# A helical minibinder against the Actinophytocola Rieske subunit

A glutamine sits in a loop of the Rieske iron-sulfur subunit of the Actinophytocola cytochrome bc1 complex, among histidines and cysteines and near an acidic patch. This site is the target of a 79-residue minibinder. All structures here are predicted, and every effect on binding is judged from those models rather than measured.

Target sequence: MESQQVTVTADGEIVTGDAPADTTTPDTTQPAPPETTEEVPAGLASTADIPVGGGTVFADQEVVITQPTEGEFRAFSAVCTHQGCLVGNVQAGTINCDCHGSKFAVADGSVTAGPASSPLPERAVRVTGDQISLTG

Starting binder: GHHHLLRRIIRAIKRKIKRIIYAINVAIQKPIYNIVKQITKGMSEEEADKVYEIENKITQPIANITKAIIKAIDAIPNQ

Here is the predicted structure of the unmutated complex.
Amino acid sequence: MESQQVTVTADGEIVTGDAPADTTTPDTTQPAPPETTEEVPAGLASTADIPVGGGTVFADQEVVITQPTEGEFRAFSAVCTHQGCLVGNVQAGTINCDCHGSKFAVADGSVTAGPASSPLPERAVRVTGDQISLTG
Amino acid sequence: GHHHLLRRIIRAIKRKIKRIIYAINVAIQKPIYNIVKQITKGMSEEEADKVYEIENKITQPIANITKAIIKAIDAIPNQ
Repeated sequence: MESQQVTVTADGEIVTGDAPADTTTPDTTQPAPPETTEEVPAGLASTADIPVGGGTVFADQEVVITQPTEGEFRAFSAVCTHQGCLVGNVQAGTINCDCHGSKFAVADGSVTAGPASSPLPERAVRVTGDQISLTG
Repeated sequence: GHHHLLRRIIRAIKRKIKRIIYAINVAIQKPIYNIVKQITKGMSEEEADKVYEIENKITQPIANITKAIIKAIDAIPNQ
């Protein structure tokens, strides 16, 4: 009598129920996927690089990025409107050009001390996570 | 690819050259300003402003040359 070939086999879905979860945990394999941080495309700078109430000059990009109040970021051309020197630093709430002593406000790039007579042109910025990029 | 890398190299070279051009402009302008600032020490604000206007006329061609060179560099295609 070969009333066999009854394969109560794991072919269907039956084995799922029979998988004796209580005994067969080959837990020696550790699928520790590498921590994947989805990297935001690298911006021009990190928000941590920009002092609150101040700013940072990025001479290679001809831009100064300011943070007038925490979480608010602005960007301006770093090219002094007087005679085209790159501004040297941001200190004491102003963007400072060392060539002739012009100063510009961190909040809006307006002239606070001459001889410059025009504001620094503003650039559009985007903050994504902790990355700042120029959009305009 | 090959165009991507070449464009990155060209942009990097352009940035380095522009930094040198800006540094030259500062290296000329800043000492002239420091001398004028020293000369005008003790002048009234009105008198000092007239001296600074003369300085401005003398240095404006240097600024114009700097601007023109930067513009020419920016015009080089990145491919």

The binder's first helix runs from the target's Asp60 and Glu62, past Leu86, to Cys99 and His100. Its second helix meets His82 and that glutamine, Gln83. Each variant is made from the parent, the best design so far, and compared with it.

## Tyr33Ser and Asn56Val

The binder's Tyr33, in helix 1, rests on the target's Cys99 and His100, while Asn56, in helix 2, hydrogen-bonds to His82 and Gln83. The pair is predicted to weaken the interaction greatly. No reliable pose emerges. Valine has no polar side-chain group and serine covers little surface, so either could be responsible.

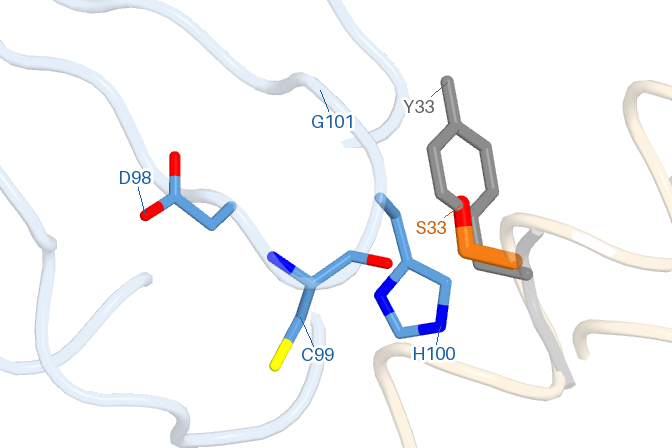
Tyr33Ser overlaid on the parent's pose near target Asp98, Cys99 and His100, with the old side chain gray, the new one orange and target residues blue. Each close-up shows one of several predicted models, with close polar atoms joined by dashes; the text counts only contacts that most of the models share.

## Asn56Asp and Thr66Val

Both sites are in helix 2, where Asn56 bonds to the target's His82 and Gln83 and Thr66 has no lasting contact. This variant is a stronger predicted binder and becomes the parent. Asp56 keeps the same hydrogen bonds, and Val66 stays off the interface. A carboxylate may suit the histidine better, though the contacts do not show which mutation helps.

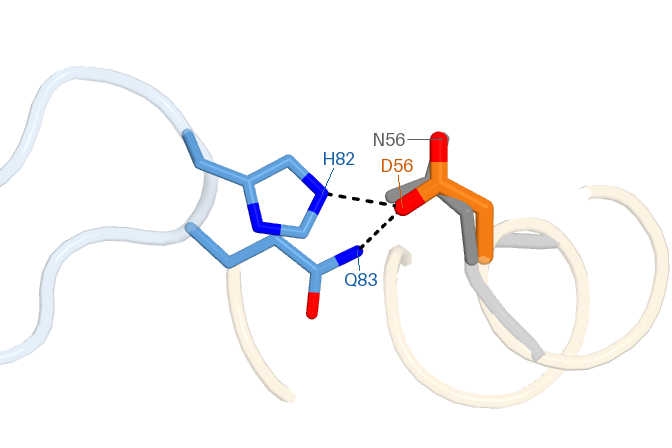
Asn56Asp with target His82 and Gln83.

## Lys30Tyr and Ala63Ile

Lys30, in helix 1, lies against the target's Asp98, and Ala63, in helix 2, against Gln83. The models flag a large possible loss of affinity. The complex cannot be placed with confidence. Tyrosine removes a positive charge beside an acid, and isoleucine may crowd the glutamine.

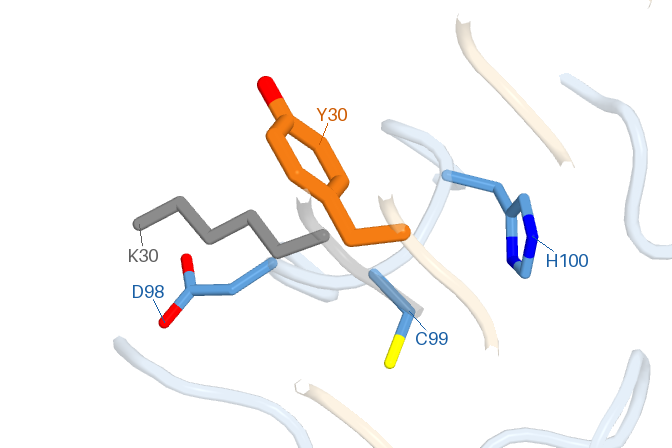
Lys30Tyr near target Asp98, Cys99 and His100.

## Arg15Lys and Gln60Asn

Arg15, in helix 1, grazes the target's Asp60 and Gln61, while the binder's Gln60, in helix 2, hydrogen-bonds to Gln83. In a word, the prediction is worse. Lys15 makes the same faint contact and Asn60 keeps the bond, so the contacts leave the decline unexplained.

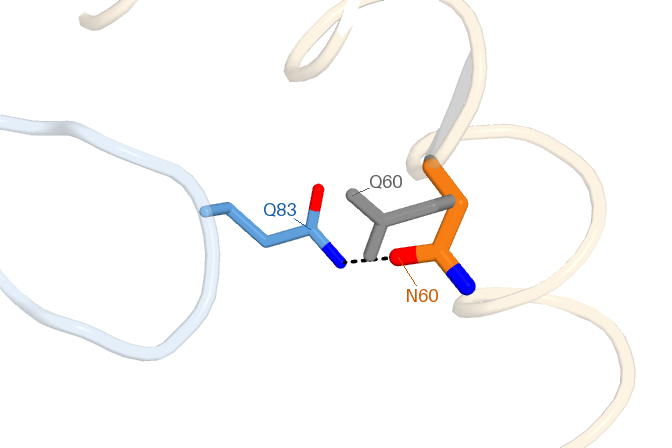
Gln60Asn with target Gln83, the parent overlaid on the new pose.

## Gln29Arg

The binder's Gln29, in helix 1, hydrogen-bonds to the target's Gln83 and His100 and sits against Cys85 and Cys99. Arginine here is expected to weaken binding severely. The model finds no dependable pose. A longer, charged side chain probably cannot fit where the neutral amide bridges two target loops.

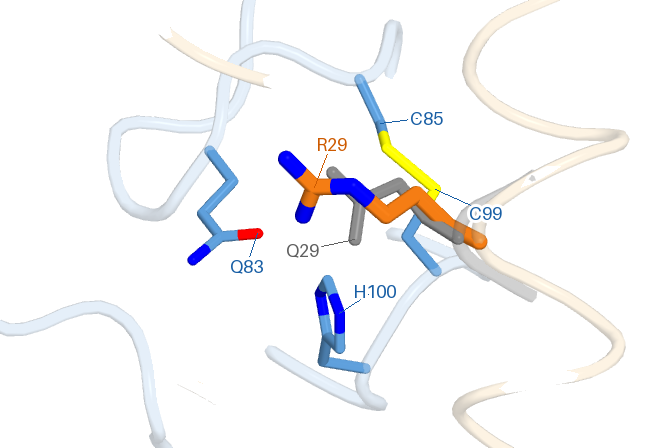
Gln29Arg overlaid on the parent's pose, among target Gln83, Cys85, Cys99 and His100.

## Tyr33Pro and Glu55Lys

Tyr33 covers the target's Cys99 and His100, and Glu55, in helix 2, just brushes His100. With these mutations, the modelled binder engages the target far less readily. Pro33 touches only His100, Lys55 has no steady partner, and Asp56 loses its bond to His82, although Lys30 gains Cys99. Proline may distort the helix, and the charge reversal may add to the cost.

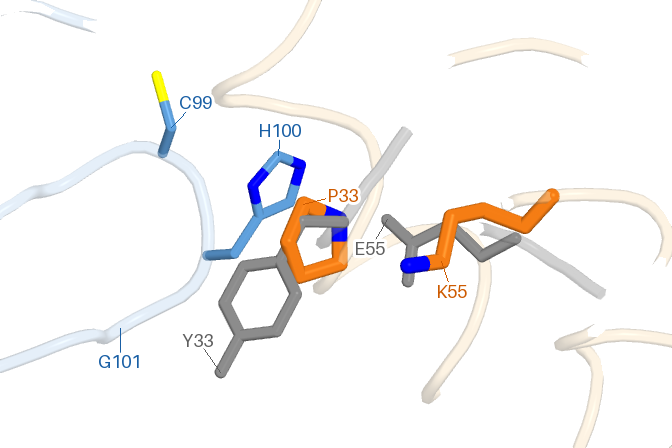
Tyr33Pro and Glu55Lys near target Cys99, His100 and Gly101.

## Lys18His and Gln60Asn

Lys18, in helix 1, forms a salt bridge with the target's Glu62, and Gln60 bonds to Gln83. Together the mutations greatly weaken the predicted interaction. Asn60 keeps its bond. His18 touches and hydrogen-bonds to Glu62, but the salt bridge is gone, as is the bond from the binder's Tyr22 to Glu62. A mostly neutral histidine is probably a poor partner for this acid.

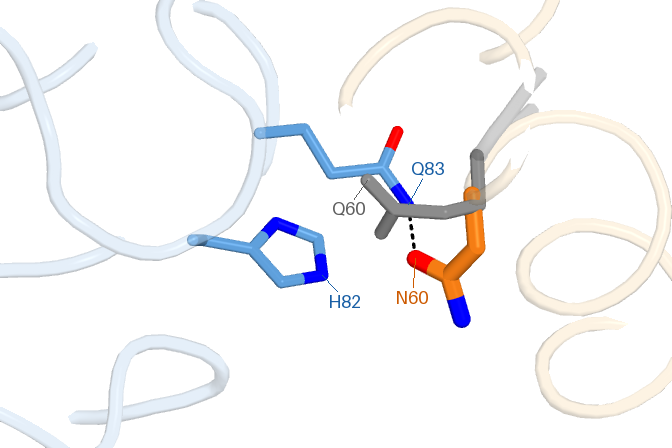
Gln60Asn with target His82 and Gln83.

## Val26Met and Gln60Glu

Val26, in helix 1, contacts the target's Cys85 and Cys99, while Gln60 bonds to Gln83. The variant is a stronger computed binder and takes over as parent. Met26 rests on Cys99, Glu60 only grazes Gln83, and Lys18 adds close contact with Glu62. Flexible methionine may fit this nonpolar surface better, but neither mutation is tested alone.

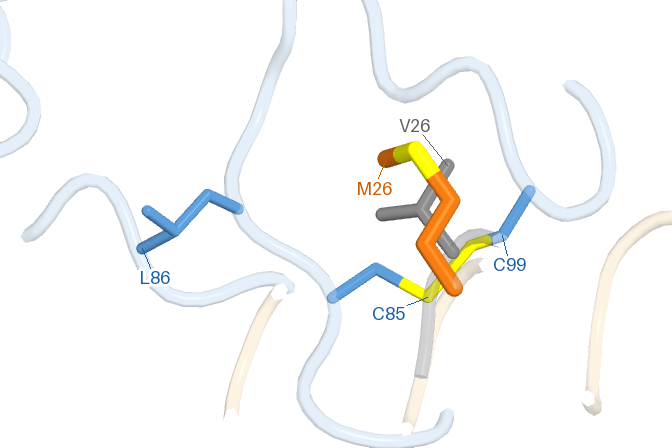
Val26Met with target Cys85, Leu86 and Cys99.

## Tyr22Gln and Glu60Leu

Tyr22, in helix 1, lies across the target's Glu62, Val79 and Leu86 and hydrogen-bonds to Glu62. Glu60 skims Gln83. The prediction points to a steep drop in affinity. Gln22 touches Leu86 and bonds to the Gly84 backbone but leaves Val79 and Glu62, and Lys18 loses its salt bridge. Leu60 remains marginal, making the missing ring the likelier cause.

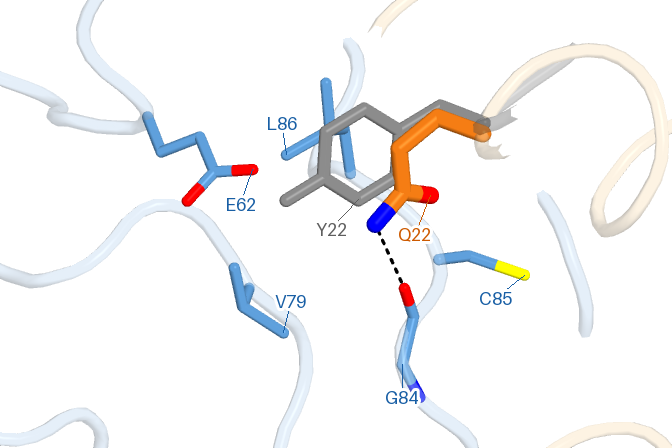
Tyr22Gln among target Glu62, Val79, Gly84, Cys85 and Leu86.

## Arg15Tyr and Glu60Asn

In this parent, Arg15 leans on the target's Asp60, and Glu60 hardly reaches Gln83. The computed verdict is worse. Tyr15 still contacts Asp60 and Asn60 bonds to Gln83, but Gln29 loses its bond to His100. That loss, or the removal of a positive charge beside the aspartate, may be responsible.

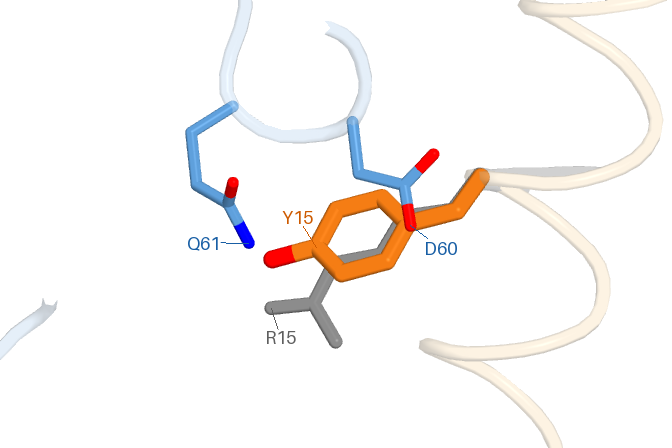
Arg15Tyr with target Asp60 and Gln61.

## Lys18Leu and Arg19Glu

These helix 1 neighbors form salt bridges, Lys18 with the target's Glu62 and Arg19 with Asp60. Replacing both is expected to weaken binding drastically. No credible pose remains. Leucine cannot pair with an acid, and glutamate probably repels one.

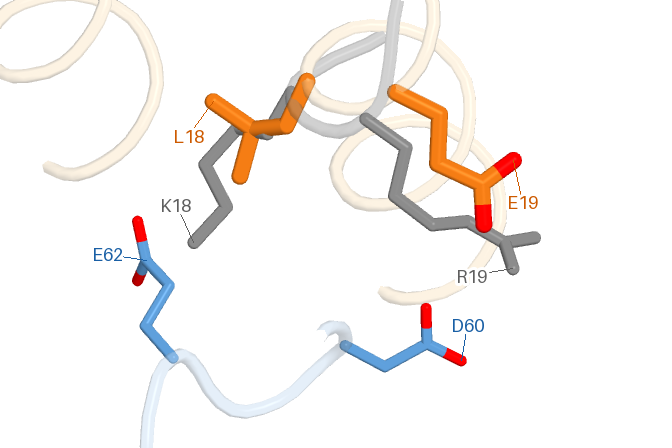
Lys18Leu and Arg19Glu overlaid on the parent's pose, near target Asp60 and Glu62.

## Lys18Arg and Glu55Lys

Lys18 pairs with the target's Glu62, and Glu55 lies at the edge of His100. The binder is now predicted to engage the target less readily. Arg18 keeps the salt bridge with less packing, and Lys55 bonds to His100. Elsewhere, the binder's Asn25 bonds to the Gly84 backbone, Met26 gains Cys85 and Leu86, and Asp74 is no longer close to the like-charged Glu62. These mostly favorable-looking changes do not explain the decline.

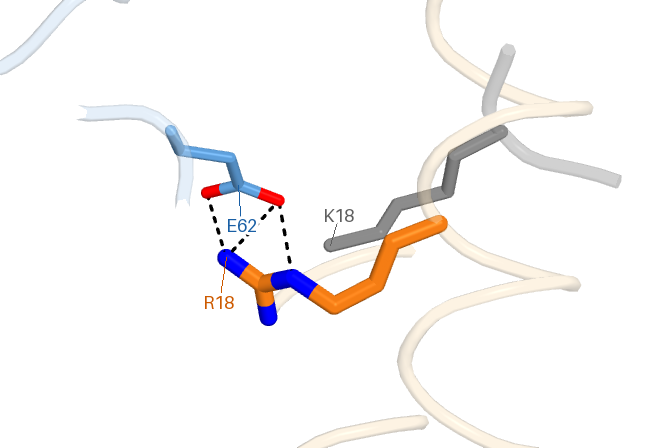
Lys18Arg with target Glu62.

## Lys30Leu and Glu55Arg

Lys30 here only brushes the target's Asp98 and Cys99, as Glu55 does His100. The modelled interaction is much weaker with this pair. Leu30 stays peripheral, Arg55 settles against His100, and Asn25 bonds to the Gly84 backbone. Contacts offer little explanation, but charge may matter, since every variant with a basic residue at 55 falls behind its parent.

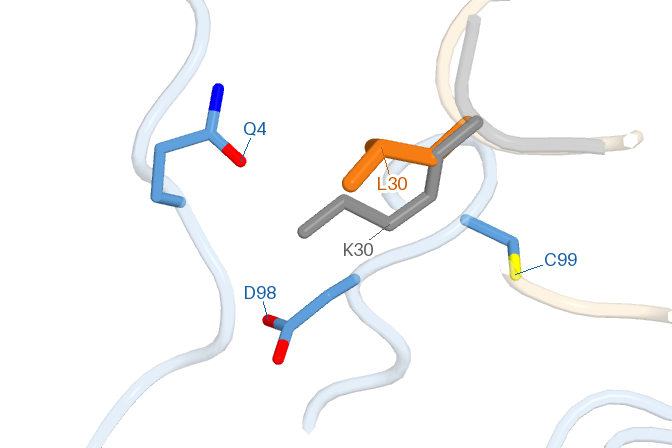
Lys30Leu near target Gln4, Asp98 and Cys99.

## Lys30Thr and Ala63Met

Lys30 skims the target's Asp98 and Cys99, while Ala63 sits against Gln83. This variant is a far weaker predicted binder. It has no trustworthy pose. Like Lys30Tyr with Ala63Ile, it removes the lysine and enlarges the alanine, so lost charge and crowding cannot be told apart.

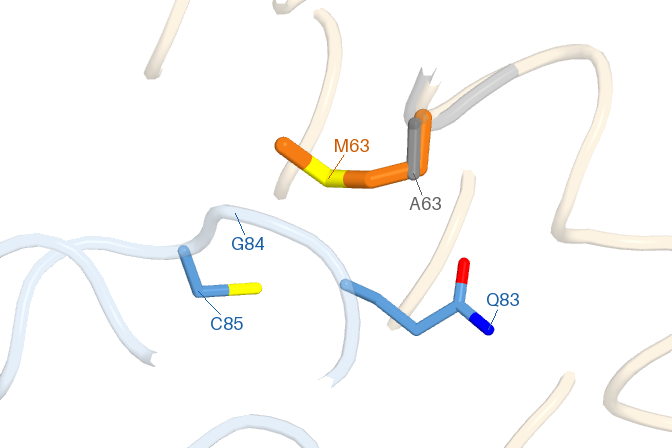
Ala63Met overlaid on the parent's pose, near target Gln83, Gly84 and Cys85.

## Asp56Glu and Glu60Asp

The binder's Asp56 hydrogen-bonds to the target's His82, and Glu60 grazes Gln83. The models flag a possible loss of affinity. Glu56 keeps the histidine bond, and the binder's new Asp60 bonds to Gln83. With charge unchanged, side-chain length may matter, though the contacts reveal no clear defect.

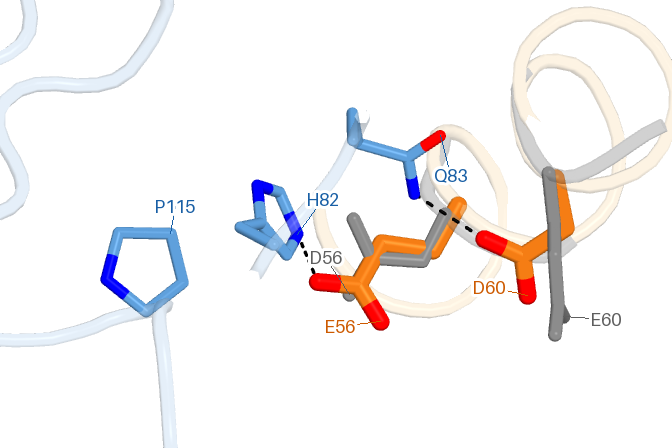
Asp56Glu and Glu60Asp near target His82, Gln83 and Pro115.

## Thr59Asn

Thr59, in helix 2, makes only glancing contact with the target's Gln83 in this parent. Summed up, the prediction for asparagine is worse. Asn59 brushes Gln83 and His100 without a steady bond to either. Its amide may fit less well here, but the contacts give no firm reason.

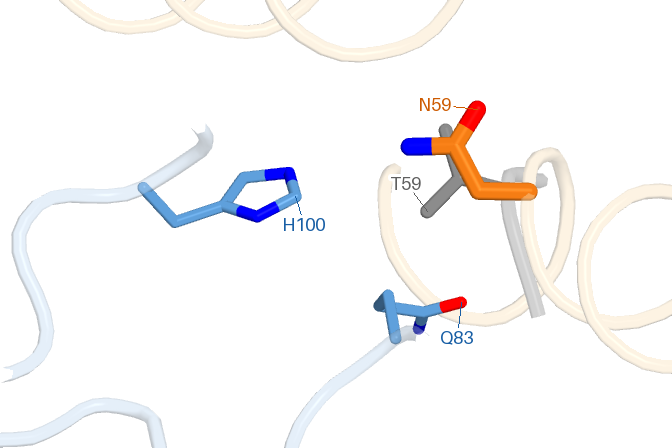
Thr59Asn with target Gln83 and His100.

## Tyr22Phe

Tyr22 spans the target's Glu62, Val79 and Leu86, with a hydrogen bond to Glu62. Phenylalanine is expected to leave binding about as it is, and the parent stays. Phe22 loses the bond but covers the same residues, suggesting that the ring matters more than the hydroxyl.

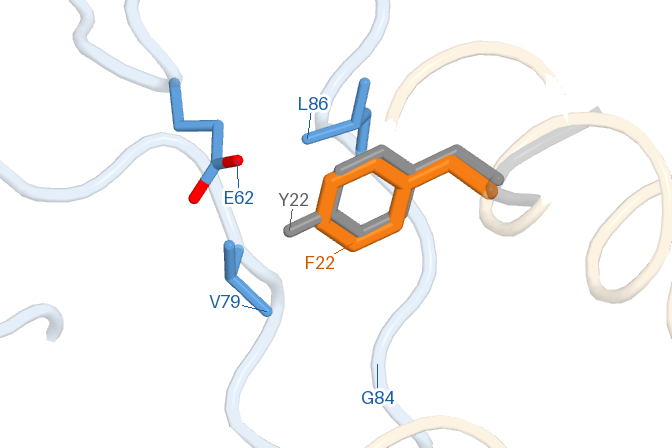
Tyr22Phe among target Glu62, Val79, Gly84 and Leu86.

## Tyr33Asn

Tyr33 in this parent rests on the target's His100. With asparagine, the binder is predicted to engage the target more readily, and the mutation is kept. Asn33 still touches His100, while Met26 gains Cys85 and Leu86 and Lys30 gains Asp98. A smaller residue may let the helix settle closer. However, each of those contacts also appears in variants that bring no improvement, so they cannot be the whole explanation.

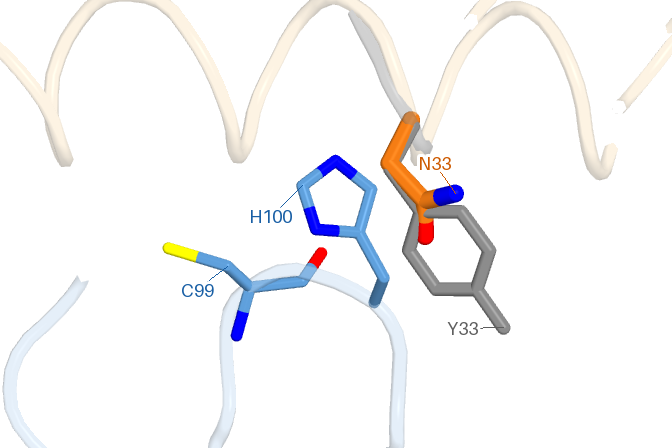
Tyr33Asn with target Cys99 and His100, the parent overlaid on the new pose.

## The resulting design

The best design carries Val26Met, Tyr33Asn, Asn56Asp, Gln60Glu and Thr66Val. It is predicted to bind far better than the starting binder, with a confidently modelled interface.

Final binder: GHHHLLRRIIRAIKRKIKRIIYAINMAIQKPINNIVKQITKGMSEEEADKVYEIEDKITEPIANIVKAIIKAIDAIPNQ

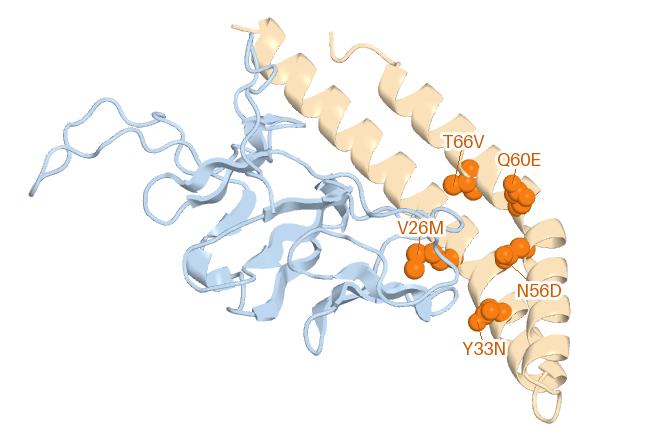
The final complex, with the target pale blue, the binder pale orange and side chains that differ from the start as orange spheres.

## What the target wants

The predictions favor a first helix that follows the target's changing chemistry. Facing the target's Asp60 and Glu62, they favor Arg15, Lys18 and Arg19. Over Val79 and Leu86 they favor an aromatic ring at 22, either tyrosine or phenylalanine. Met26 covers Cys85, Leu86 and Cys99, and Asn25 bonds to the Gln83 backbone. Toward His100, the preferred residues are neutral amides, Gln29 and Asn33, with Lys30 beside Asp98.

On the second helix, the models favor Asp56 against the target's His82, and Thr59 and a small Ala63 beside Gln83. Glu60 belongs to the best design despite making little contact, and a hydrogen bond from that position does not ensure better predicted binding.

Single mutations argue against arginine at 29 and asparagine at 59. Paired mutations, where blame is less certain, argue against removing positive charges near the target's acids, proline at 33, valine at 56, a basic residue at 55 and bulk at 63.